Scientist: How does an antibody grip a mostly helical site where charged and polar side chains lie beside exposed hydrophobic ones? Polar groups need new partners as they lose water, while greasy surfaces need a close fit. The target is a phage gp6-like head-tail connector protein from Pseudomonadota: MTVIDIDVAMQHLRAECEDKSYVTLVLEAAEDNAMQFLNRFFYADTDSMAAAVLDGSAGGAPMLINPSVRAACLLIAGMLYNSREDAVTGTTVSELPQGSRSLLMPYRVGLGV

The starting antibody Fv is: VH: QVQLVQSGAEVKKPGSSVKVSCKASGGTFSTADISWVRQAPGQGLEYLGWIIVMFGRTKYNEKFKGRVTITADKSTSTAYMELSSLRSEDTAVYYCARDTDLLESFDPLAYWGQGTMVTVSS VL: DVVMTQSPLSLPVTLGQPASISCRSSQSLVSSNGNNFLYWFQQRPGQSPRRLIYKASNRASGVPDRFSGSGSGTDFTLKISRVEAEDVGVYYCMQSFRSPLTFGQGTKLEIK

Backbone model:
């Protein structure tokens, strides 16, 4: 399940319809990497965020997705799509595209002290 | 303001190549998606291909199989389209176009260059 | 490739009257999230194309509200509620759901 519309990602990548399941995997990995970097979960809308808060899965700092986080996720997805192996093995935060880190940094929480 | 300025008109002989430039200003070029579209005189629009500048990834319309090459130069904010093995039916206006920025709505062909007339004649 | 078929190809209209242009795709353009990857462009005489409508029904910035788009799946419509002299030109639909991007044949709008 992706927070970002999978077909927006398909259009962004000019992907073939046969690749949709792979692009879904790539976008899920991108979103997971962004959430790990942020140390917080993000949600598409207030209803989904509220439901996650009620069931205890939202953690301490849930947020709504915004244009910066969406752009970062699409950059990460583009990187993973160009390198098919990385999505299968996972990606650490130290491997994020440089533009994506700058887009995520202002919303990052829980860095210590 | 996003602006796309293309190179000037070209007259070419059959069998030769043409390289059209598209210089972008406004917005962020390194994250840009640049498409190329042509229009033969009195005809409709035809998509040639596309580049995502950050990764240099290209995708071409198979109709042009191996004749079209799209590149970008980040240092000059310029995209290029080269069409080889020119034929008289390649006579057209060639446009570059850019998608909206990743930080805005993400939709194709939002901003267009002025067009470059390429005439192929003996 | 997805074939885009426009109707009519020539559209003479009296000033101040409505105009309607149809676009039909050979394959569905609607995503599971309800987005239609269908776009409308206007090309005035001697000019580059200009985007009018994105994702079937959304007006691009600076486009007058007399332009509206509708439809879903395979059948789409561009409407001009009240045609003005500046609306003369050729109108194209385009799909971006499947690669390669493909355009309709164009509809030439003229004032009669």
């Amino acid at each position: 399940m992706t927070v970002i519309d999978i077909d927006v990602a398909m259009q962004h990548l000019r992907a073939e319809c046969e690749d949709k399941s792979y692009v879904t995997l790539v976008l899920e990995a991108a979103e997971d990497n962004a959430m790990q970097f942020l140390n917080r979960f993000f949600y598409a809308d207030t209803d989904s965020m509220a439901a996650a808060v009620l069931d205890g899965s939202a953690g301490g700092a849930p947020m709504l997705i915004n244009p910066s986080v969406r752009a970062a996720c699409l950059l990460i997805a583009g990187m993973l799509y160009n390198s098919r192996e990385d999505a299968v093995t996972g990606t650490t935060v130290s491997e994020l595209p440089q533009g994506s880190r700058s887009l995520l940094m202002p919303y990052r929480v829980g860095l210590g002290v | 303001q996003v602006q796309l300025v293309q190179s000037g008109a070209e007259v070419k002989k059959p069998g030769s190549s043409v390289k059209v430039s598209c210089k972008a200003s406004g917005g962020t070029f390194s994250t840009a998606d640049i498409s190329w579209v042509r229009q033969a005189p009195g005809q409709g629009l035809e998509y040639l291909g596309w580049i995502i500048v950050m990764f240099g990834r290209t995708k071409y319309n198979e109709k042009f199989k191996g004749r079209v090459t799209i590149t970008a130069d980040k240092s000059t904010s310029t995209a290029y389209m080269e069409l080889s093995s020119l034929r008289s039916e390649d006579t057209a206006v060639y446009y570059c176009a850019r998608d909206t920025d990743l930080l805005e709505s993400f939709d194709p062909l939002a901003y267009w260059g002025q067009g470059t007339m390429v005439t192929v004649s003996s | 490739d997805v074939v885009m078929t426009q109707s009519p190809l020539s559209l003479p209209v009296t000033l101040g009257q409505p105009a309607s242009i149809s676009c039909r795709s050979s394959q569905s353009l609607v995503s599971s999230n309800g987005n239609n990857f269908l776009y409308w462009f206007q090309q005035r005489p001697g000019q580059s194309p200009r985007r009018l409508i994105y994702k079937a029904s959304n007006r691009a910035s600076g486009v007058p509200d007399r332009f509206s788009g509708s439809g879903s799946g395979t059948d789409f419509t561009l409407k001009i509620s009240r045609v003005e002299a500046e609306d003369v030109g050729v109108y194209y639909c385009m799909q971006s759901f499947r690669s390669p991007l493909t355009f309709g044949q164009g509809t030439k709008l003229e004032i009669k």

Colleague: The structures and changes in binding discussed here are all computed, not measured. H: and L: mark the binder's heavy and light chains, target residues have no prefix, and numbering is sequential along each chain.

Scientist: H:Asp33 grazes His12, and the backbone of H:Glu104 hydrogen-bonds to Arg70. Is predicted binding lower or higher after H:D33W with H:E104W?

Colleague: Far lower, so the start remains the working design. No reliable pose emerges. The bulky tryptophans may crowd the interface, but neither can be blamed alone.

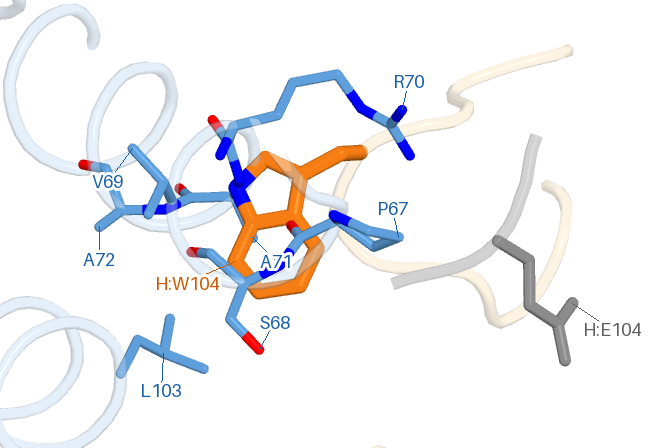
H:E104W is laid onto the earlier pose near Ser68, Arg70 and Ala71, with the old side chain gray, the new one orange and target residues blue. Here and below, any dashes link polar atoms that lie close in one sampled model; the discussion ignores those that don't recur across predictions.

Scientist: L:Phe37 rests against Asp7 and Gln11. Should L:F37L be avoided?

Colleague: Yes, predicted binding drops. The new pose is uncertain, but leucine is also hydrophobic, which suggests that the ring's size and flat face matter.

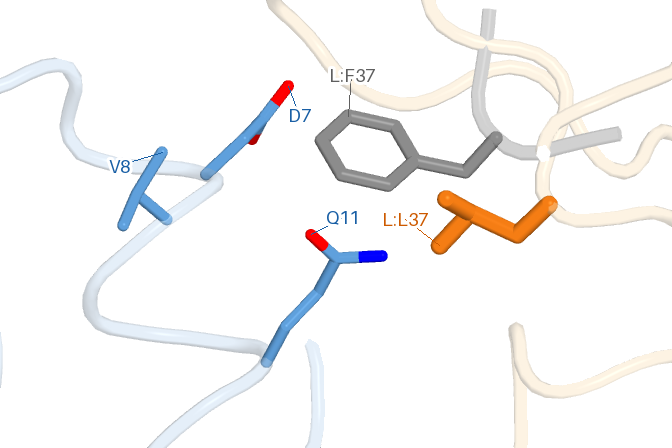
L:F37L is shown beside Asp7, Val8 and Gln11.

Scientist: H:Arg57 hydrogen-bonds to the Leu13 backbone and lies against Tyr81 and Asn82, while H:Leu103 touches Ser68. Does the candidate with H:R57N and H:L103D enhance binding?

Colleague: No, it reduces predicted binding, and its placement is unclear. Asparagine may lack arginine's reach, or aspartate may be costly to bury.

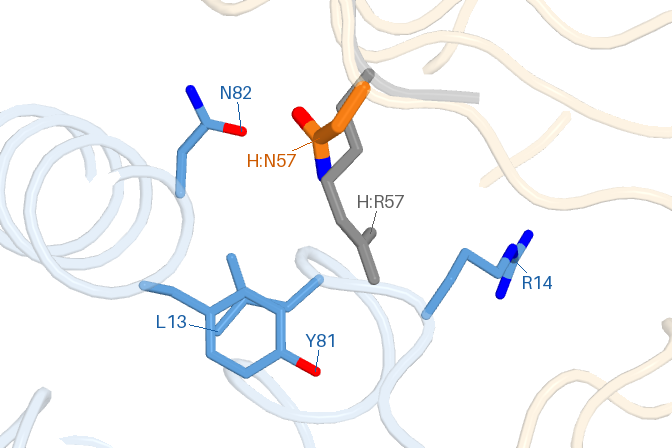
H:R57N appears with Leu13, Arg14, Tyr81 and Asn82.

Scientist: H:Asp33 only brushes His12, and H:Met54 leans on Leu75. What is the predicted effect of H:D33Y with H:M54V?

Colleague: Neutral, so the working design stays. The tyrosine lies against His12 and hydrogen-bonds to its backbone and side chain, but the valine finds no lasting partner. H:Trp50 also loses Leu13, and H:Pro108 loses Gln11. Gains and losses may roughly cancel.

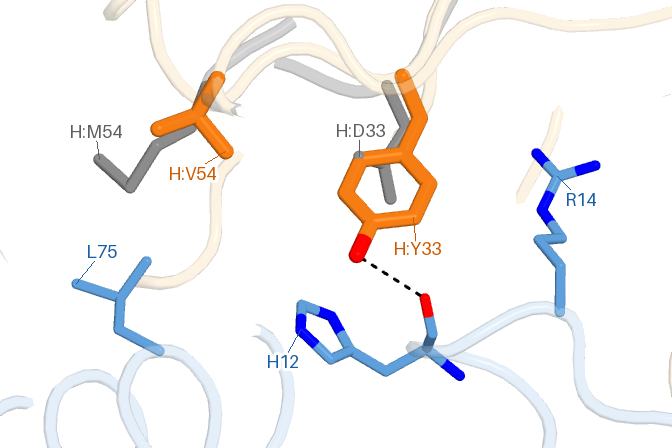
H:D33Y and H:M54V are drawn with His12, Arg14 and Leu75.

Scientist: H:Arg57 spans Leu13, Tyr81 and Asn82, while L:Ser96 touches and hydrogen-bonds to Gln11. Does H:R57H with L:S96Y reduce binding?

Colleague: Yes, the predicted loss is large. There is no trustworthy structure to explain it, though histidine could be too short or tyrosine too big for the serine's space.

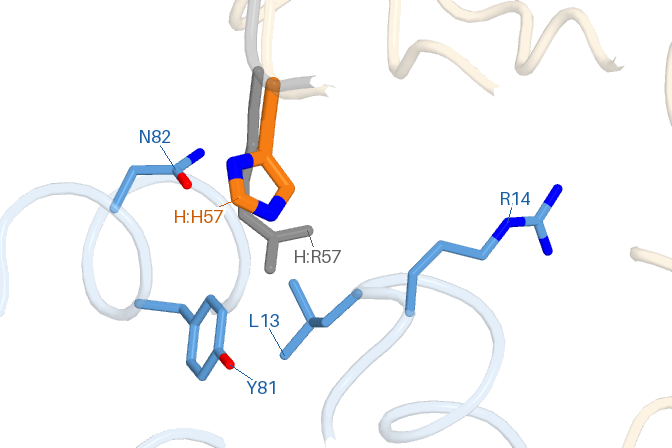
H:R57H is shown near Leu13, Arg14, Tyr81 and Asn82.

Scientist: Take H:Asp33 again, with its faint contact to His12. True or false: H:D33N strengthens binding.

Colleague: True, predicted binding improves, and this becomes the working design. H:Asn33 hydrogen-bonds to the His12 backbone. Asparagine is about the size of aspartate but can donate a hydrogen bond, which plausibly explains the gain. Nearby, H:Ile52 settles against Leu13 and Arg14, and H:Phe106 against Gln11, while H:Trp50, H:Pro108 and L:Ser31 give up some packing.

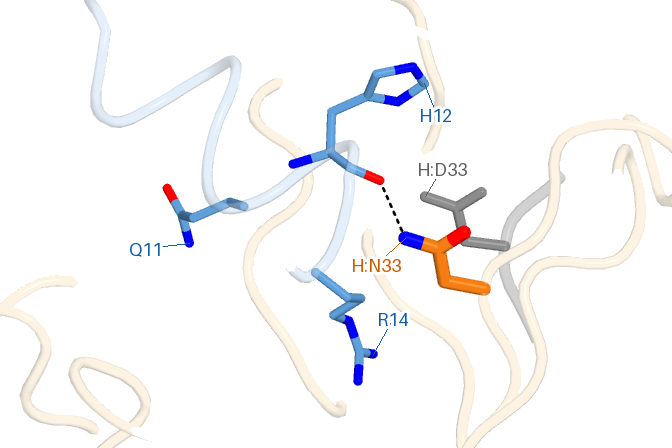
H:D33N appears beside Gln11, His12 and Arg14.

Scientist: H:Ser105 skims Gln11 and Arg70, and L:Ser31 now hydrogen-bonds to Asp7. Is binding lower or higher after H:S105E with L:S31R?

Colleague: Much lower in the prediction, with no dependable pose. Both charges look complementary to their target neighbours, but the longer side chains may not fit where the serines do.

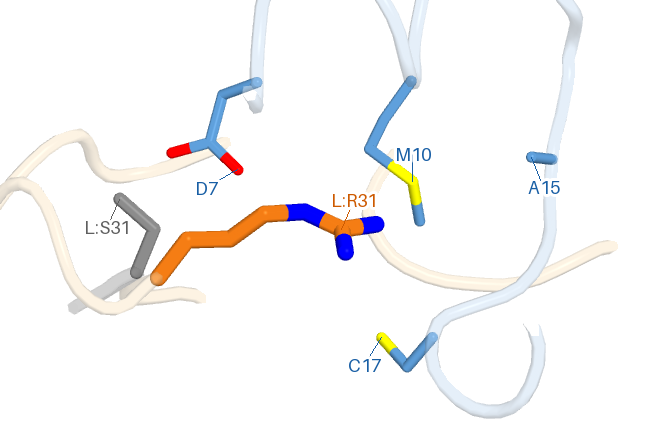
L:S31R is drawn with Asp7, Met10, Ala15 and Cys17.

Scientist: H:Asn33 bonds to the His12 backbone, and H:Phe106 covers Gln11 and His12. Should the pairing of H:N33D and H:F106Y be avoided?

Colleague: Yes, computed binding falls. The aspartate forms a salt bridge with Arg14, and the tyrosine keeps the ring's contacts while hydrogen-bonding to Arg14. However, the bond to His12 goes, as do those from H:Glu104 to Arg70 and from H:Asp107 and L:Lys55 to Gln11. Undoing the helpful asparagine probably contributes.

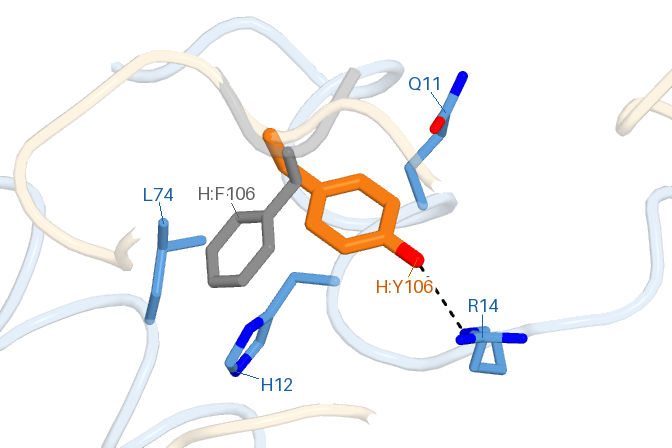
H:F106Y is shown among Gln11, His12, Arg14 and Leu74.

Scientist: H:Phe55 lies across Gly78, Met79 and Asn82, and H:Leu102 meets Ala71 and Leu75. Does the candidate with H:F55Y and H:L102R enhance binding?

Colleague: No, it sharply reduces predicted binding, and the new contacts are uncertain. Arginine would bring charge to a hydrophobic patch, although the tyrosine's hydroxyl could also be unwelcome.

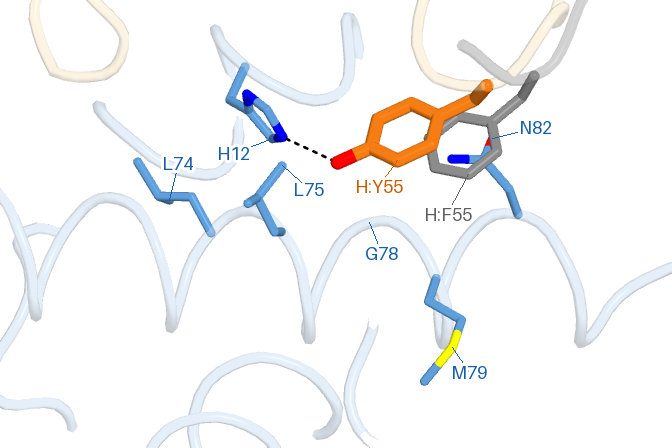
H:F55Y appears near Leu75, Gly78, Met79 and Asn82.

Scientist: With H:Phe55 over Gly78, Met79 and Asn82, and H:Phe106 over Gln11 and His12, what is the predicted effect of H:F55R with H:F106Y?

Colleague: Negative, and strongly so. The candidate cannot be placed with confidence. Glycine leaves a shallow spot on a helix that may suit a flat ring better than a flexible, charged chain, but the replacements are not separated here.

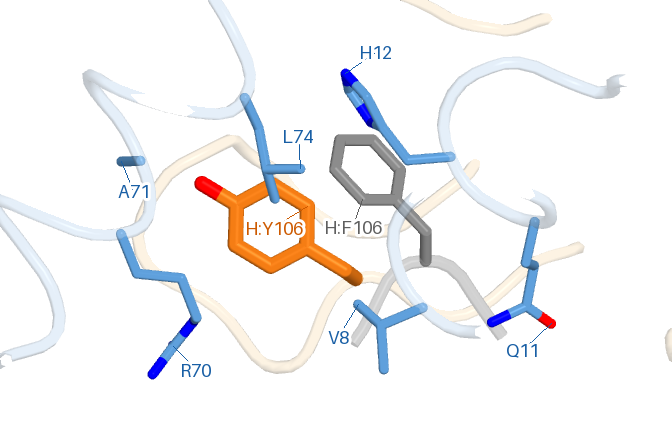
H:F106Y is drawn with Val8, Gln11, His12, Arg70, Ala71 and Leu74.

Scientist: H:Arg57 now hydrogen-bonds to Asn82 as well as the Leu13 backbone, and touches Tyr81. H:Asp99 forms a salt bridge with Arg14. Does H:R57L with H:D99W reduce binding?

Colleague: Yes, modelled binding falls steeply. The pose is unresolved, but neither new side chain can reproduce the old polar interactions, so target groups may be left without partners.

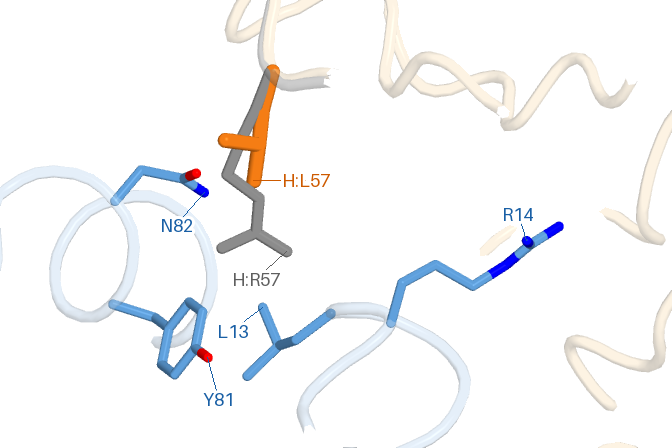
H:R57L is laid onto the earlier pose beside Leu13, Arg14, Tyr81 and Asn82.

Scientist: H:Ser105 lightly contacts Gln11 and Arg70, and H:Phe106 sits against Gln11 and His12. True or false: H:S105D with H:F106Y strengthens binding.

Colleague: True, predicted binding improves, and both join the working design. The tyrosine keeps the packing and hydrogen-bonds to the Gln11 backbone, while the aspartate just reaches Arg70. H:Thr31 gains contact with Leu75, and H:Leu102 with Leu74. Gln11 gains a bond from the L:Ser96 backbone but loses those from H:Asp107, L:Tyr39 and L:Lys55. Attraction to Arg70 and the tyrosine's bond may both help. The same tyrosine appears in weaker candidates, so its companions seem to matter.

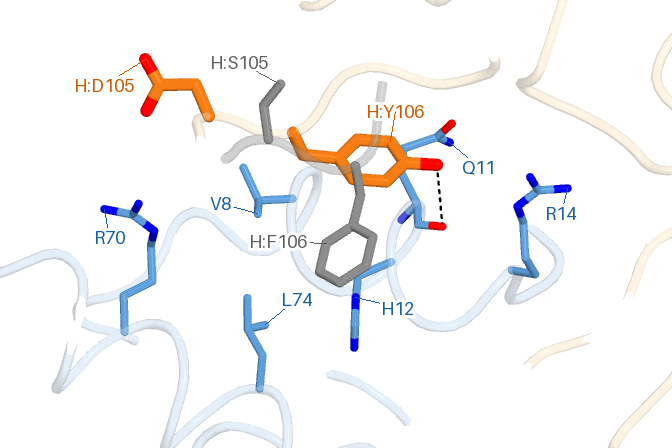
H:F106Y and H:S105D are shown with Gln11, His12, Arg14, Arg70 and Leu74.

Scientist: H:Phe55 still covers Gly78, Met79 and Asn82, and H:Leu102 nestles among Ala71, Leu74 and Leu75. Is predicted binding lower or higher after H:F55L with H:L102S?

Colleague: Far lower. The new leucine reaches Leu75 and Gly78 but leaves Met79 and Asn82, and the serine makes no stable contact. H:Tyr106 and H:Asp107 pick up interactions, but H:Thr31 loses Leu75, H:Asn33 loses His12 and H:Ser35 loses Arg14. Poorer coverage of the hydrophobic surface is a likely cause.

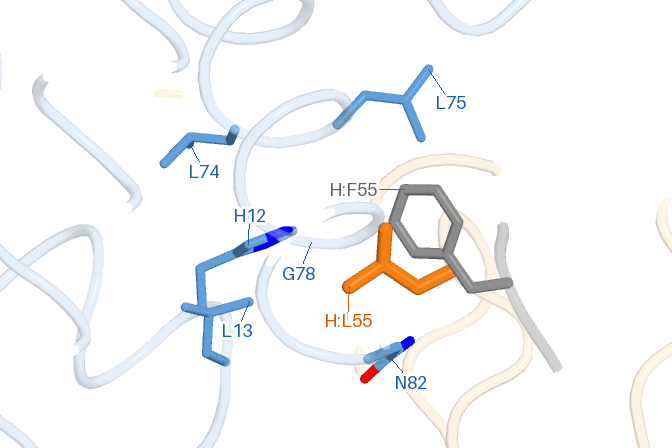
H:F55L appears near Leu75, Gly78 and Asn82, with the old binder laid onto the new pose.

Scientist: L:Ser32 hydrogen-bonds to Lys20, while L:Ala60 has no regular target partner. Should L:S32D with L:A60D be avoided?

Colleague: Yes, predicted binding drops. L:Asp32 forms a salt bridge with Lys20, as H:Asp105 does with Arg70, and L:Asp60 stays unengaged. Hydrogen bonds from the L:Ser96 backbone to Gln11 and from L:Ser99 to Glu16 disappear. These mixed changes do not clearly explain the result.

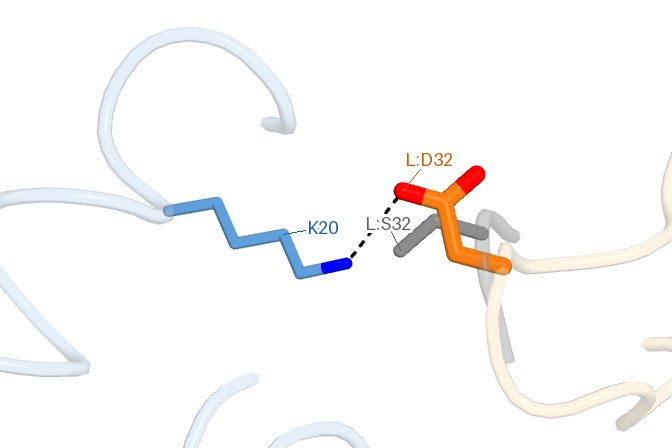
L:S32D is drawn beside Lys20.

Scientist: L:Pro100 makes no persistent target contact, and L:Leu101 grazes Arg14. Does the candidate with L:P100L and L:L101F enhance binding?

Colleague: Yes, it enhances predicted binding, and both are carried forward. L:Phe101 rests against Arg14, while L:Leu100 brushes Glu16. Arg14 also gains a hydrogen bond from H:Tyr106 and contact with L:Ser99, and L:Arg98 forms a salt bridge with Glu16, though H:Arg57 leaves Tyr81. An aromatic face suits arginine's flat, charged end, and removing proline may let the loop adjust, so either could contribute.

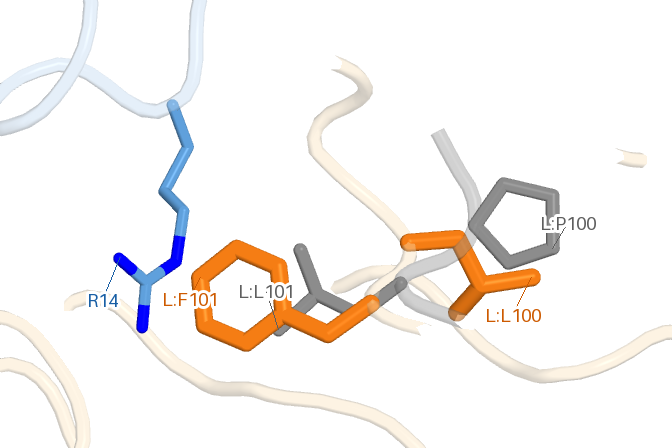
L:L101F and L:P100L are shown with Arg14.

Scientist: Which design comes out best overall?

Colleague: The one carrying H:D33N, H:S105D, H:F106Y, L:P100L and L:L101F, which is predicted to bind far better than the start: VH: QVQLVQSGAEVKKPGSSVKVSCKASGGTFSTANISWVRQAPGQGLEYLGWIIVMFGRTKYNEKFKGRVTITADKSTSTAYMELSSLRSEDTAVYYCARDTDLLEDYDPLAYWGQGTMVTVSS VL: DVVMTQSPLSLPVTLGQPASISCRSSQSLVSSNGNNFLYWFQQRPGQSPRRLIYKASNRASGVPDRFSGSGSGTDFTLKISRVEAEDVGVYYCMQSFRSLFTFGQGTKLEIK

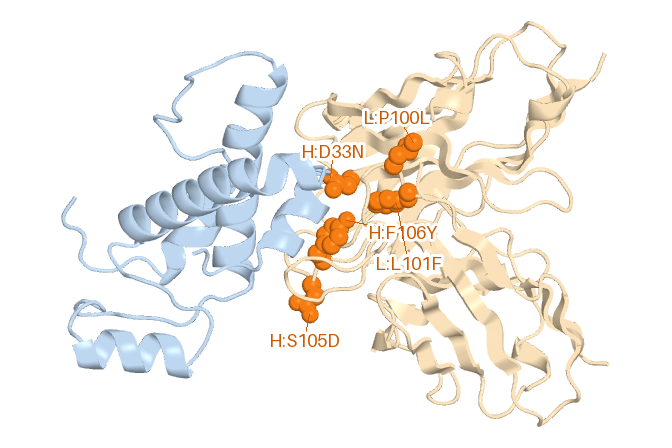
The whole final complex shows the target in pale blue and the binder in pale orange, with side chains that differ from the start as orange spheres.

Scientist: So what does this target want from a binder?

Colleague: The predictions favor surrounding Arg14 with an acid, H:Asp99, and the aromatics H:Trp50, H:Tyr106 and L:Phe101. They favor hydrogen-bond donors for the neighbouring backbone: compact H:Asn33 for His12 and long H:Arg57 for Leu13. Gln11 suits the ring of L:Phe37 and the small, polar L:Ser96, while the helical face from Ala71 to Met79 suits hydrophobic H:Leu102, H:Met54 and H:Phe55. Around these, H:Asp105 pairs with Arg70, and H:Lys59 and L:Arg98 with Glu16.

They disfavor aspartate in place of H:Asn33 and leucine in place of L:Phe37. Paired replacements warn, less specifically, against charging or shrinking the hydrophobic residues, shortening H:Arg57 and enlarging L:Ser31 or L:Ser96. An added salt bridge does not ensure better predicted binding, so match size and shape as well as charge.